# Mutating an antibody Fv against a RelE/ParE family toxin

The target is a type II toxin-antitoxin system RelE/ParE family toxin from Gammaproteobacteria.

Target sequence: LKQFDDSFWLLAENPDIGKACDEIRNGYRKFPQGSHVIFYRQIGSQNIEIIRILHKSMDVNPIFGA

Starting Fv, with heavy chain (HC) and light chain (LC) each numbered sequentially: VH: EVQLQQSGTVLARPGASVKMSCEASGYTFTDIAIHWVKQRPGQGLEWIGAIYLEDGDTSYIQKFKGKAKLTAVTSTTSVYMELSSLTNEDSAVYYCTLFDFRHLDAYWGQGTLVTVSA VL: EIVLTQSPVTLSVTPGDSVSLSCRASRDISGLLHWFQQTSHESPRLLIKYARILASGIPSRFSGSGSGTDFTLSINSVETEDFGMYFCQQVDNLPYTFGGGTKLEIK

Co-folded model of the target and the binder:
């Protein structure tokens, strides 16, 4: 979890740098980090919610119910 | 500080293969990928592929599938790129590079010069 | 594969001039773009990460802007050490392709 701390702060200050993934859920964004992907959404002007951190090999459909 | 040390200059004949190395040091994280980039003299940067040190997974741009092969020794932080069936078009400098997500910074090796001549 | 198109190919300027370099992506990559500088015979170095964040140790005369498909690297008051090649790279989707580069040269 510590390995993601700088990415969390980056995304909080710059919530629009991640790729929109509205096909999963409207408002969700994803940000690649190594072999993982951070899924997050903006909940305030400089506030984000970390939804999940998934390994790049995982199928997102079962996890997000699509 | 993170450092990438690459193996030395290679002189090769057409049709041969070359294997070059990249050794990473000075980092304190485990989830990294080593990327390889080609640069012909006077030309731009061309992404070749990447290898993820966690599981050895690889990715290649289509042009280099079957041309380049990336391998890693997970007990050390050494990665290798082998180029096969060399032609004059393979004469270039080859860089290894990594992005350190803990510090959000990029590091590049010094490059390996490959010269293919008859 | 995402294609990055940089323009101009060559930019000739006098030290002290301010310049802008363009990188355009063939599809929306949000802010997932890095800028690199390569001077004379050296390895590239990171200038701007994620379109607009200055990398460590990079002078404040460099800045970046843009999101989606259109990105700009700006140099305010070019200094003599700034001459060289500038490349953009997208980090949205593998393969992480580069633009063709812009050469910044002395007029």
């Amino acid at each position: 979890l510590k390995q993601f701390d700088d990415s969390f702060w980056l995304l909080a200050e710059n919530p629009d740098i991640g790729k929109a993934c509205d096909e999963i859920r409207n408002g969700y964004r994803k940000f690649p980090q190594g072999s993982h992907v951070i899924f997050y959404r903006q909940i305030g002007s400089q506030n984000i919610e970390i939804i999940r951190i998934l390994h790049k090999s995982m199928d997102v459909n079962p996890i997000f119910g699509a | 500080e993170v450092q990438l040390q690459q193996s030395g200059t290679v002189l090769a004949r057409p049709g041969a293969s070359v294997k070059m190395s990249c050794e990473a040091s000075g980092y304190t994280f485990t989830d990294i990928a080593i990327h390889w980039v080609k640069q012909r003299p006077g030309q731009g940067l061309e992404w070749i592929g990447a290898i993820y040190l966690e599981d050895g997974d690889t990715s290649y741009i289509q042009k280099f599938k079957g041309k380049a092969k990336l391998t890693a020794v997970t007990s050390t932080t050494s990665v290798y790129m082998e180029l096969s069936s060399l032609t004059n078009e393979d004469s270039a400098v080859y860089y290894c590079t990594l992005f350190d997500f803990r510090h959000l910074d990029a590091y590049w090796g010094q490059g390996t010069l490959v010269t293919v001549s008859a | 594969e995402i294609v990055l198109t940089q323009s101009p190919v060559t930019l000739s300027v006098t030290p002290g001039d301010s310049v802008s370099l363009s990188c355009r992506a063939s599809r929306d990559i949000s802010g997932l773009l890095h800028w690199f500088q390569q001077t004379s015979h050296e390895s590239p170095r990171l200038l701007i990460k994620y379109a607009r964040i200055l990398a460590s140790g990079i002078p404040s005369r460099f800045s970046g802007s843009g999101s989606g498909t259109d990105f700009t690297l700006s140099i305010n008051s070019v200094e003599t050490e700034d001459f060289g090649m500038y490349f953009c790279q997208q980090v949205d989707n593998l393969p992480y392709t580069f633009g063709g580069g812009t050469k910044l040269e002395i007029k």

Every structure and effect on binding described here is a computed estimate, presumably sensible but never measured.

## Trial 1: LC S30N and Y50F

LC Ser30 hydrogen-bonds to the backbone of target Gly18, and LC Tyr50 rests against target Leu10, Ile17 and Phe31. The mutant is far inferior to the start by the score. It cannot be placed reliably on the target, so its contacts are unknown. The bulkier asparagine, the missing tyrosine hydroxyl or both could be responsible.

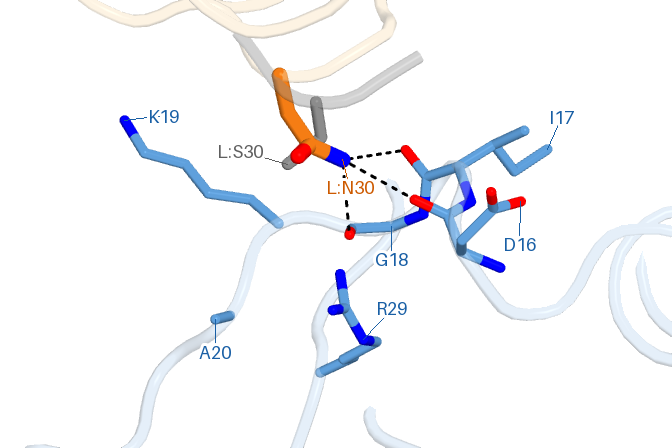
LC S30N near target Ile17, Gly18 and Lys19, with the old side chain gray, the new one orange and target residues blue. These views use one predicted model apiece and draw its polar contacts as dashes; the description keeps to bonds found in a majority of the models.

## Trial 2: HC Y52R and D55E, LC Y50M

HC Tyr52 lies against target Gly34, Ser35 and Lys56, HC Asp55 forms a salt bridge with that lysine, and LC Tyr50 covers the target's Leu10, Ile17 and Phe31 patch. The modelled interface deteriorates sharply, leaving no dependable binding mode. Flexible chains may substitute poorly for flat rings, and arginine could repel target Lys56.

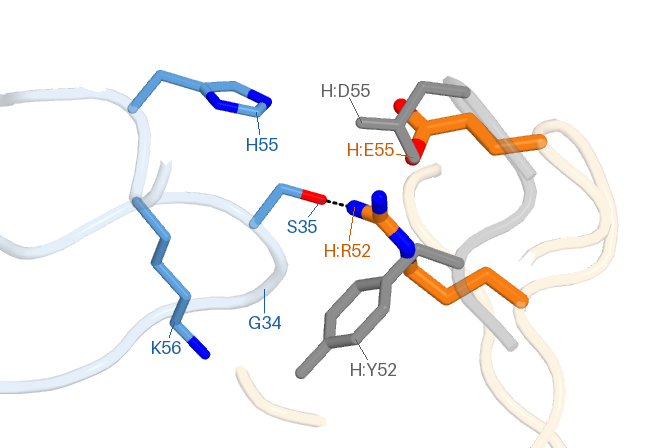
HC Y52R and D55E beside target Gly34, Ser35, His55 and Lys56.

## Trial 3: LC R52Y and L94E

LC Arg52 forms a salt bridge with target Asp16, while LC Leu94 has no steady contact. This pair is superior by the score and becomes the best design so far.

LC Tyr52 hydrogen-bonds to target Asn14 and Asp16 and lies against Asn14 and Ile17. LC Glu94 finds no steady partner. Elsewhere, LC Leu32 reaches target Ile17, HC Arg102 pairs with target Asp6, and HC Asp55 leaves target Lys56 to replace HC Glu54 at target His55. The tyrosine probably helps by combining polar bonds with nonpolar contact, though neither mutation is tested alone.

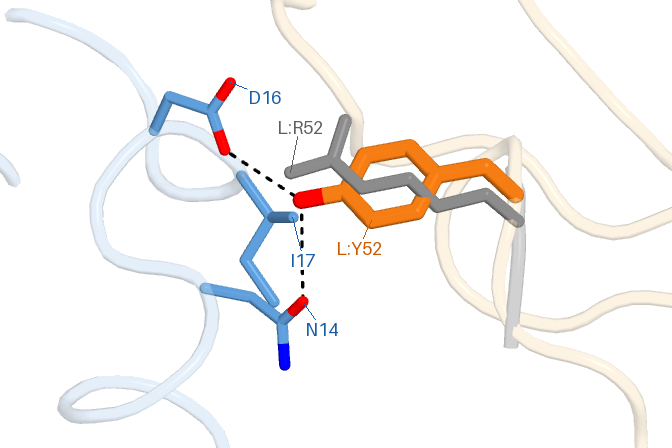
LC R52Y with target Asn14, Asp16 and Ile17.

## Trial 4: LC L32F and Y52R

LC Leu32 touches target Ile17, Lys19, Phe31 and Pro32, and LC Tyr52 engages target Asn14, Asp16 and Ile17. Compared with the best design so far, the modelled interface deteriorates. Arginine recovers only its salt bridge, phenylalanine trades target Ile17 for Gly18, and HC Tyr52 loses target Gly34 and Ser35. Both mutations give up contact with Ile17, a plausible cost.

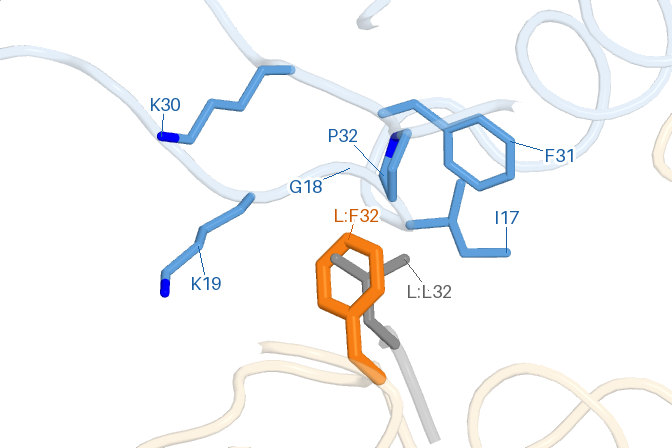
LC L32F among target Ile17, Gly18, Lys19, Phe31 and Pro32.

## Trial 5: HC Y52E, LC Y50L

HC Tyr52 contacts target Gly34, Ser35 and Lys56, while LC Tyr50 meets the hydrophobic patch around target Ile17. By the score, the variant is far inferior. No trustworthy complex emerges. Glutamate might be expected to suit the lysine, and leucine the patch, but at least one of the rings seems to supply a shape that its replacement lacks.

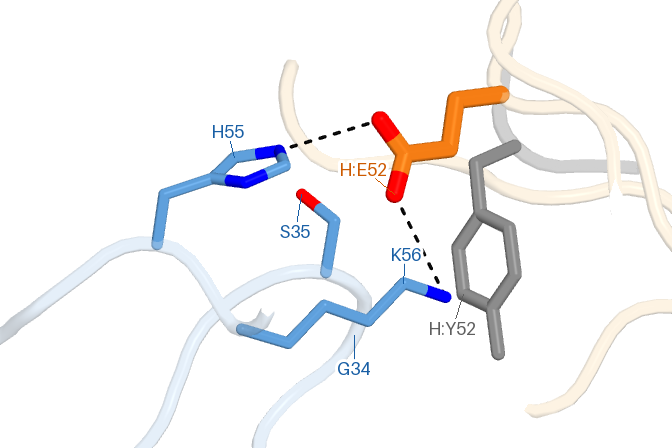
HC Y52E near target Gly34, Ser35, His55 and Lys56.

## Trial 6: HC D57E, LC G31R and Y50R

HC Asp57 pairs with target Lys56, LC Gly31 shares a backbone hydrogen bond with target Ile17, and LC Tyr50 covers target Leu10, Ile17 and Phe31. The modelled interface deteriorates severely, and the antibody's placement becomes uncertain. Two large, charged arginines probably fit poorly at this nonpolar patch, especially where glycine had no side chain to accommodate.

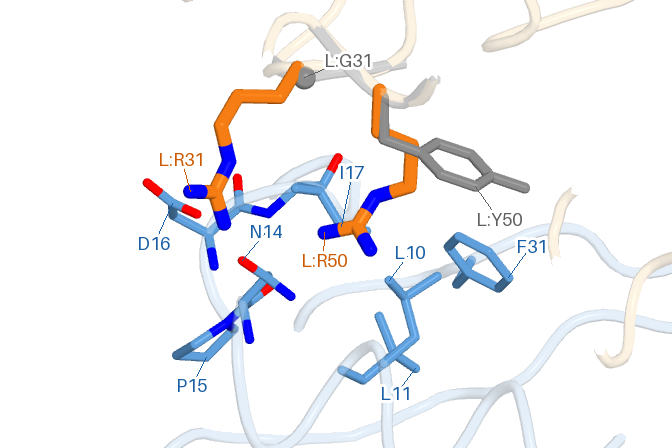
LC Y50R and G31R, laid onto the earlier design's pose, near target Leu10, Ile17 and Phe31.

## Trial 7: HC L53A, LC L32F and N93D

Of these residues, only LC Leu32 steadily touches the target, at Ile17, Lys19, Phe31 and Pro32. The combination is far inferior by the score. Phenylalanine again exchanges target Ile17 for Gly18, HC Tyr52 loses target Gly34 and Ser35, and HC Asp55 loses target His55. The larger ring may shift the whole Fv, but the contacts do not explain the size of the drop.

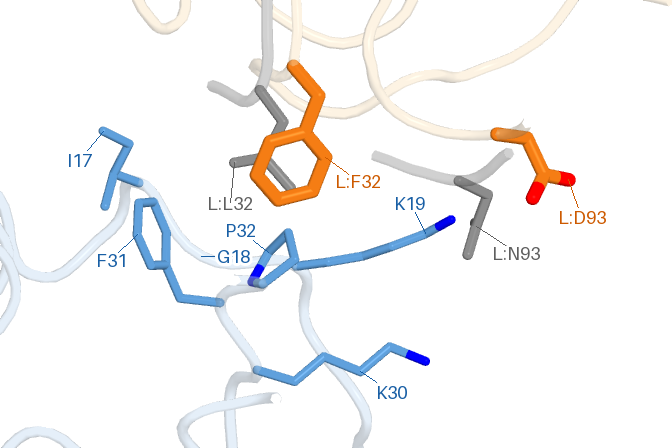
LC L32F and N93D with target Ile17, Lys19, Phe31 and Pro32.

## Trial 8: HC D105Q

HC Asp105, in CDR-H3, has no steady target contact. The modelled interface is essentially unchanged, and the trial 3 design stays. Glutamine finds no partner either, suggesting that charge here matters little.

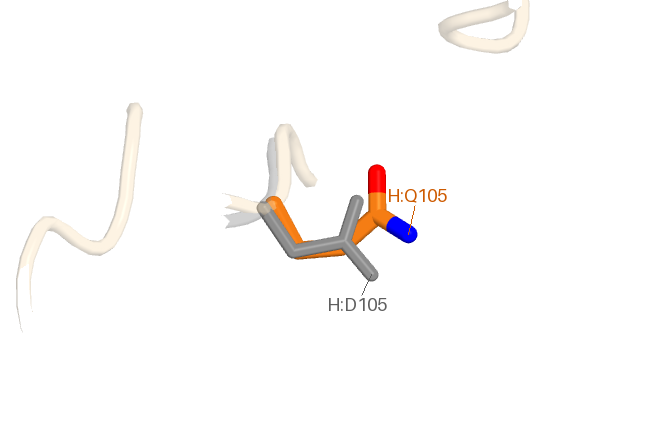
HC D105Q, with no target residue close enough to draw.

## Trial 9: LC L32F, Y52R and L54R

LC Leu32 and Tyr52 share contact with target Ile17, and the tyrosine also bonds to target Asn14 and Asp16. LC Leu54 makes no lasting contact. The result is inferior by the score.

LC Arg52 pairs with target Asp16, LC Arg54 stays unengaged, and LC Phe32 gains target Gly18 but loses Ile17 and Phe31. HC Tyr52 and Asp55 lose the same contacts as in trial 7, consistent with phenylalanine disturbing the overall fit.

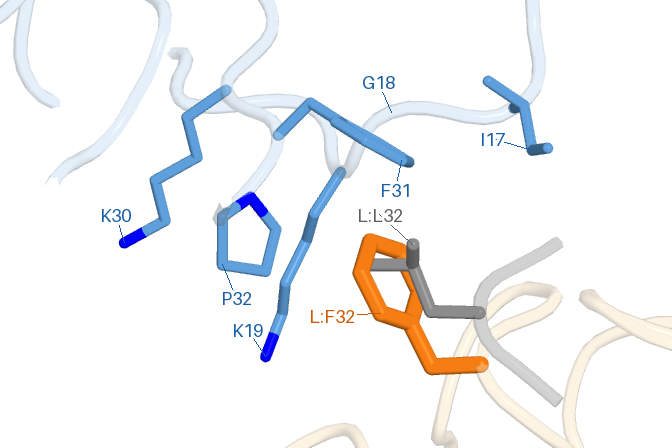
LC L32F alongside target Ile17, Gly18, Lys19, Phe31 and Pro32.

## Trial 10: HC D31S, LC D28E and S30T

HC Asp31 sits against target Gly34 and Ser35 and hydrogen-bonds to Ser35 and His36. LC Asp28 bonds through its backbone to target Lys19, while LC Ser30 touches that lysine and bonds to target Gly18. The modelled interface deteriorates greatly, with no reliable placement. Serine may be unable to sustain the aspartate's network, and threonine's methyl may crowd the target loop, but their effects cannot be separated.

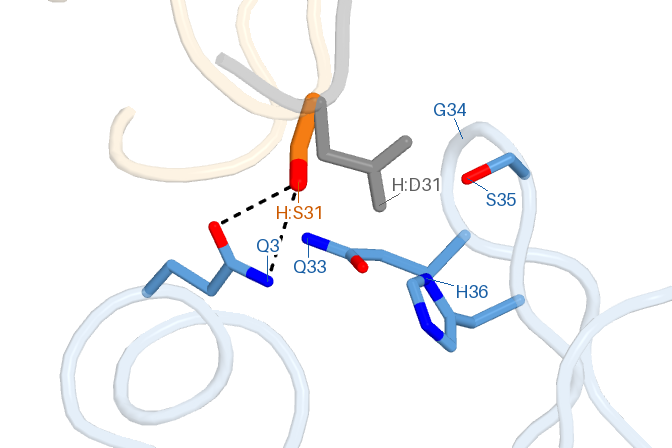
HC D31S facing target Gly34, Ser35 and His36.

## Trial 11: HC D31Y, LC Y52W and D92Q

HC Asp31 bonds to target Ser35 and His36, LC Tyr52 bonds to target Asn14 and Asp16, and LC Asp92 forms a salt bridge with target Lys19. This variant is inferior by the score.

HC Tyr31 leans on target Gln3 and His36 without hydrogen bonds. LC Trp52 keeps target Asn14 and Ile17 but loses Asp16, and LC Gln92 touches target Lys19 with no charge pairing. Added bulk apparently does not repay the lost polar interactions.

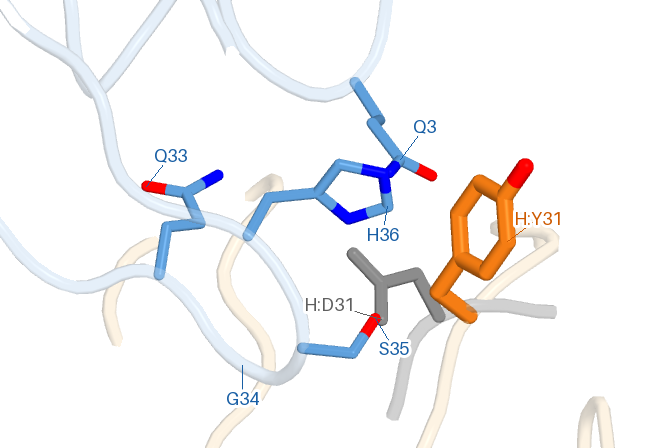
HC D31Y with target Gln3, Ser35 and His36.

## Trial 12: HC D57E and D105Q, LC Y96Q

HC Asp57 forms a salt bridge with target Lys56, whereas HC Asp105 and LC Tyr96 have no steady target partners. The modelled interface improves, and all three mutations enter the best design so far.

HC Glu57 keeps the salt bridge, neither glutamine engages the target, and HC Arg102 loses its bridge to target Asp6. These contacts do not explain the gain. D105Q alone is neutral, which points to the other mutations or to the combination.

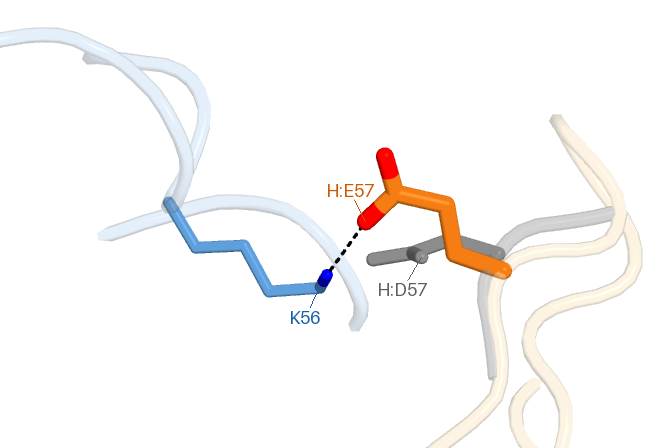
HC D57E beside target Lys56.

## Trial 13: HC D31E, Y52L and F101Y

HC Asp31 and Tyr52 both contact target Gly34 and Ser35, and HC Phe101 lies against target Phe31 and Gln33. Against the trial 12 design, the mutant is inferior by the score.

HC Glu31 still bonds to target Ser35 and His36 but loses the backbone bond and close packing. HC Leu52 only grazes target Ser35, and HC Tyr101 loses target Phe31. A looser fit along this stretch probably outweighs new bonds elsewhere, including a salt bridge from LC Glu94 to target Lys56.

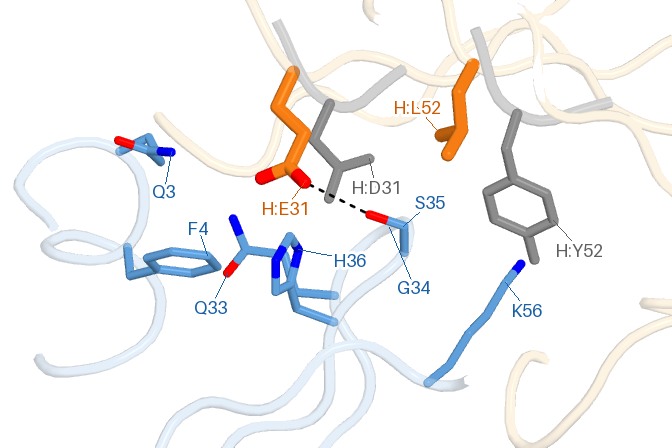
HC D31E and Y52L around target Gly34, Ser35, His36 and Lys56.

## Trial 14: LC D28E, L32F and Y52F

LC Asp28 now only brushes target Lys19, and LC Leu32 meets target Ile17, Phe31 and Pro32. LC Tyr52 touches target Ile17 and hydrogen-bonds to Asn14. The modelled interface deteriorates steeply, and no credible arrangement remains to inspect. L32F is a suspect, since every variant carrying it fares worse, although the lost hydroxyl or longer acid may contribute.

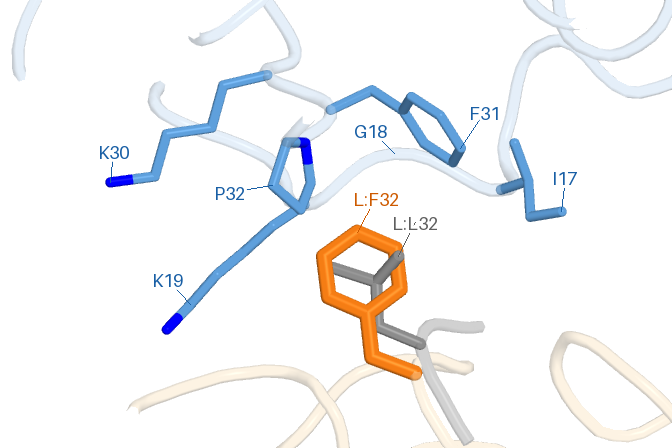
LC L32F near target Ile17, Lys19, Phe31 and Pro32.

## Trial 15: HC R102Y

HC Arg102, in CDR-H3, makes only glancing contact with target Asp6. The single mutant is superior by the score and is kept. Tyrosine likewise just skims Asp6, while HC Phe29 gains contact with target Gln3 and LC Tyr52 loses its hydrogen bond to target Asn14. The gain belongs to this mutation but may be indirect, perhaps through a small change in how the Fv sits.

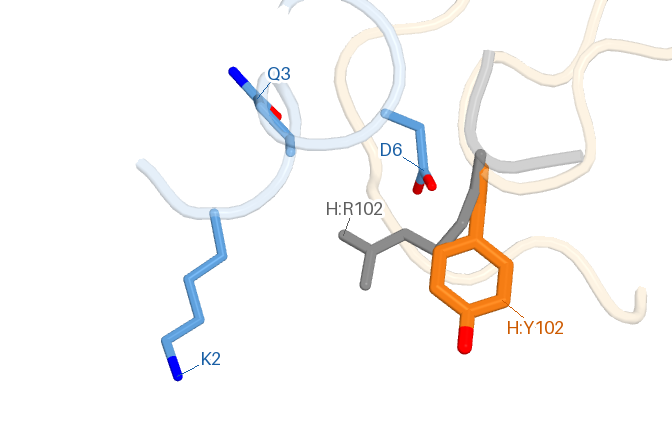
HC R102Y with target Lys2, Gln3 and Asp6.

## The resulting design

The trial 15 design is the best overall, carrying HC D57E, R102Y and D105Q with LC R52Y, L94E and Y96Q. It is far superior to the start by the score, and its interface is predicted with moderate confidence.

Final sequence: VH: EVQLQQSGTVLARPGASVKMSCEASGYTFTDIAIHWVKQRPGQGLEWIGAIYLEDGETSYIQKFKGKAKLTAVTSTTSVYMELSSLTNEDSAVYYCTLFDFYHLQAYWGQGTLVTVSA VL: EIVLTQSPVTLSVTPGDSVSLSCRASRDISGLLHWFQQTSHESPRLLIKYAYILASGIPSRFSGSGSGTDFTLSINSVETEDFGMYFCQQVDNEPQTFGGGTKLEIK

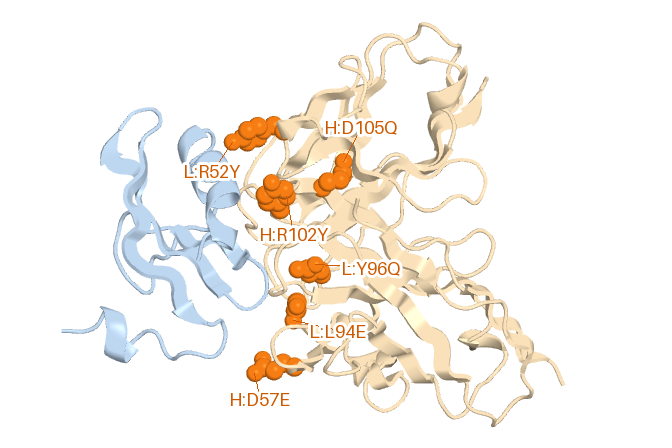
The whole final complex, with the target pale blue, the binder pale orange and side chains that differ from the start as orange spheres.

## What this target wants from a binder

Around target Leu10, Asn14, Ile17 and Phe31, the predictions favor tyrosines at LC 50 and 52 with leucine at LC 32. Small LC Ser30 and Gly31 bond to the adjacent target backbone, and HC Leu104 adds nonpolar contact with target Leu10.

Along target Phe31 to His36, they favor a short hydrogen-bonding acid at HC 31, tyrosine at HC 52 and phenylalanine at HC 101. Acids at LC 92 and HC 57 complement target Lys19 and Lys56, respectively. At the rim, tyrosine is preferred to arginine at HC 102.

The predictions argue against replacing LC Tyr50, HC Tyr52 or HC Asp31, and against phenylalanine at LC 32 or arginine near target Ile17. These cautions come from combined mutations, so they are recurring patterns rather than isolated effects.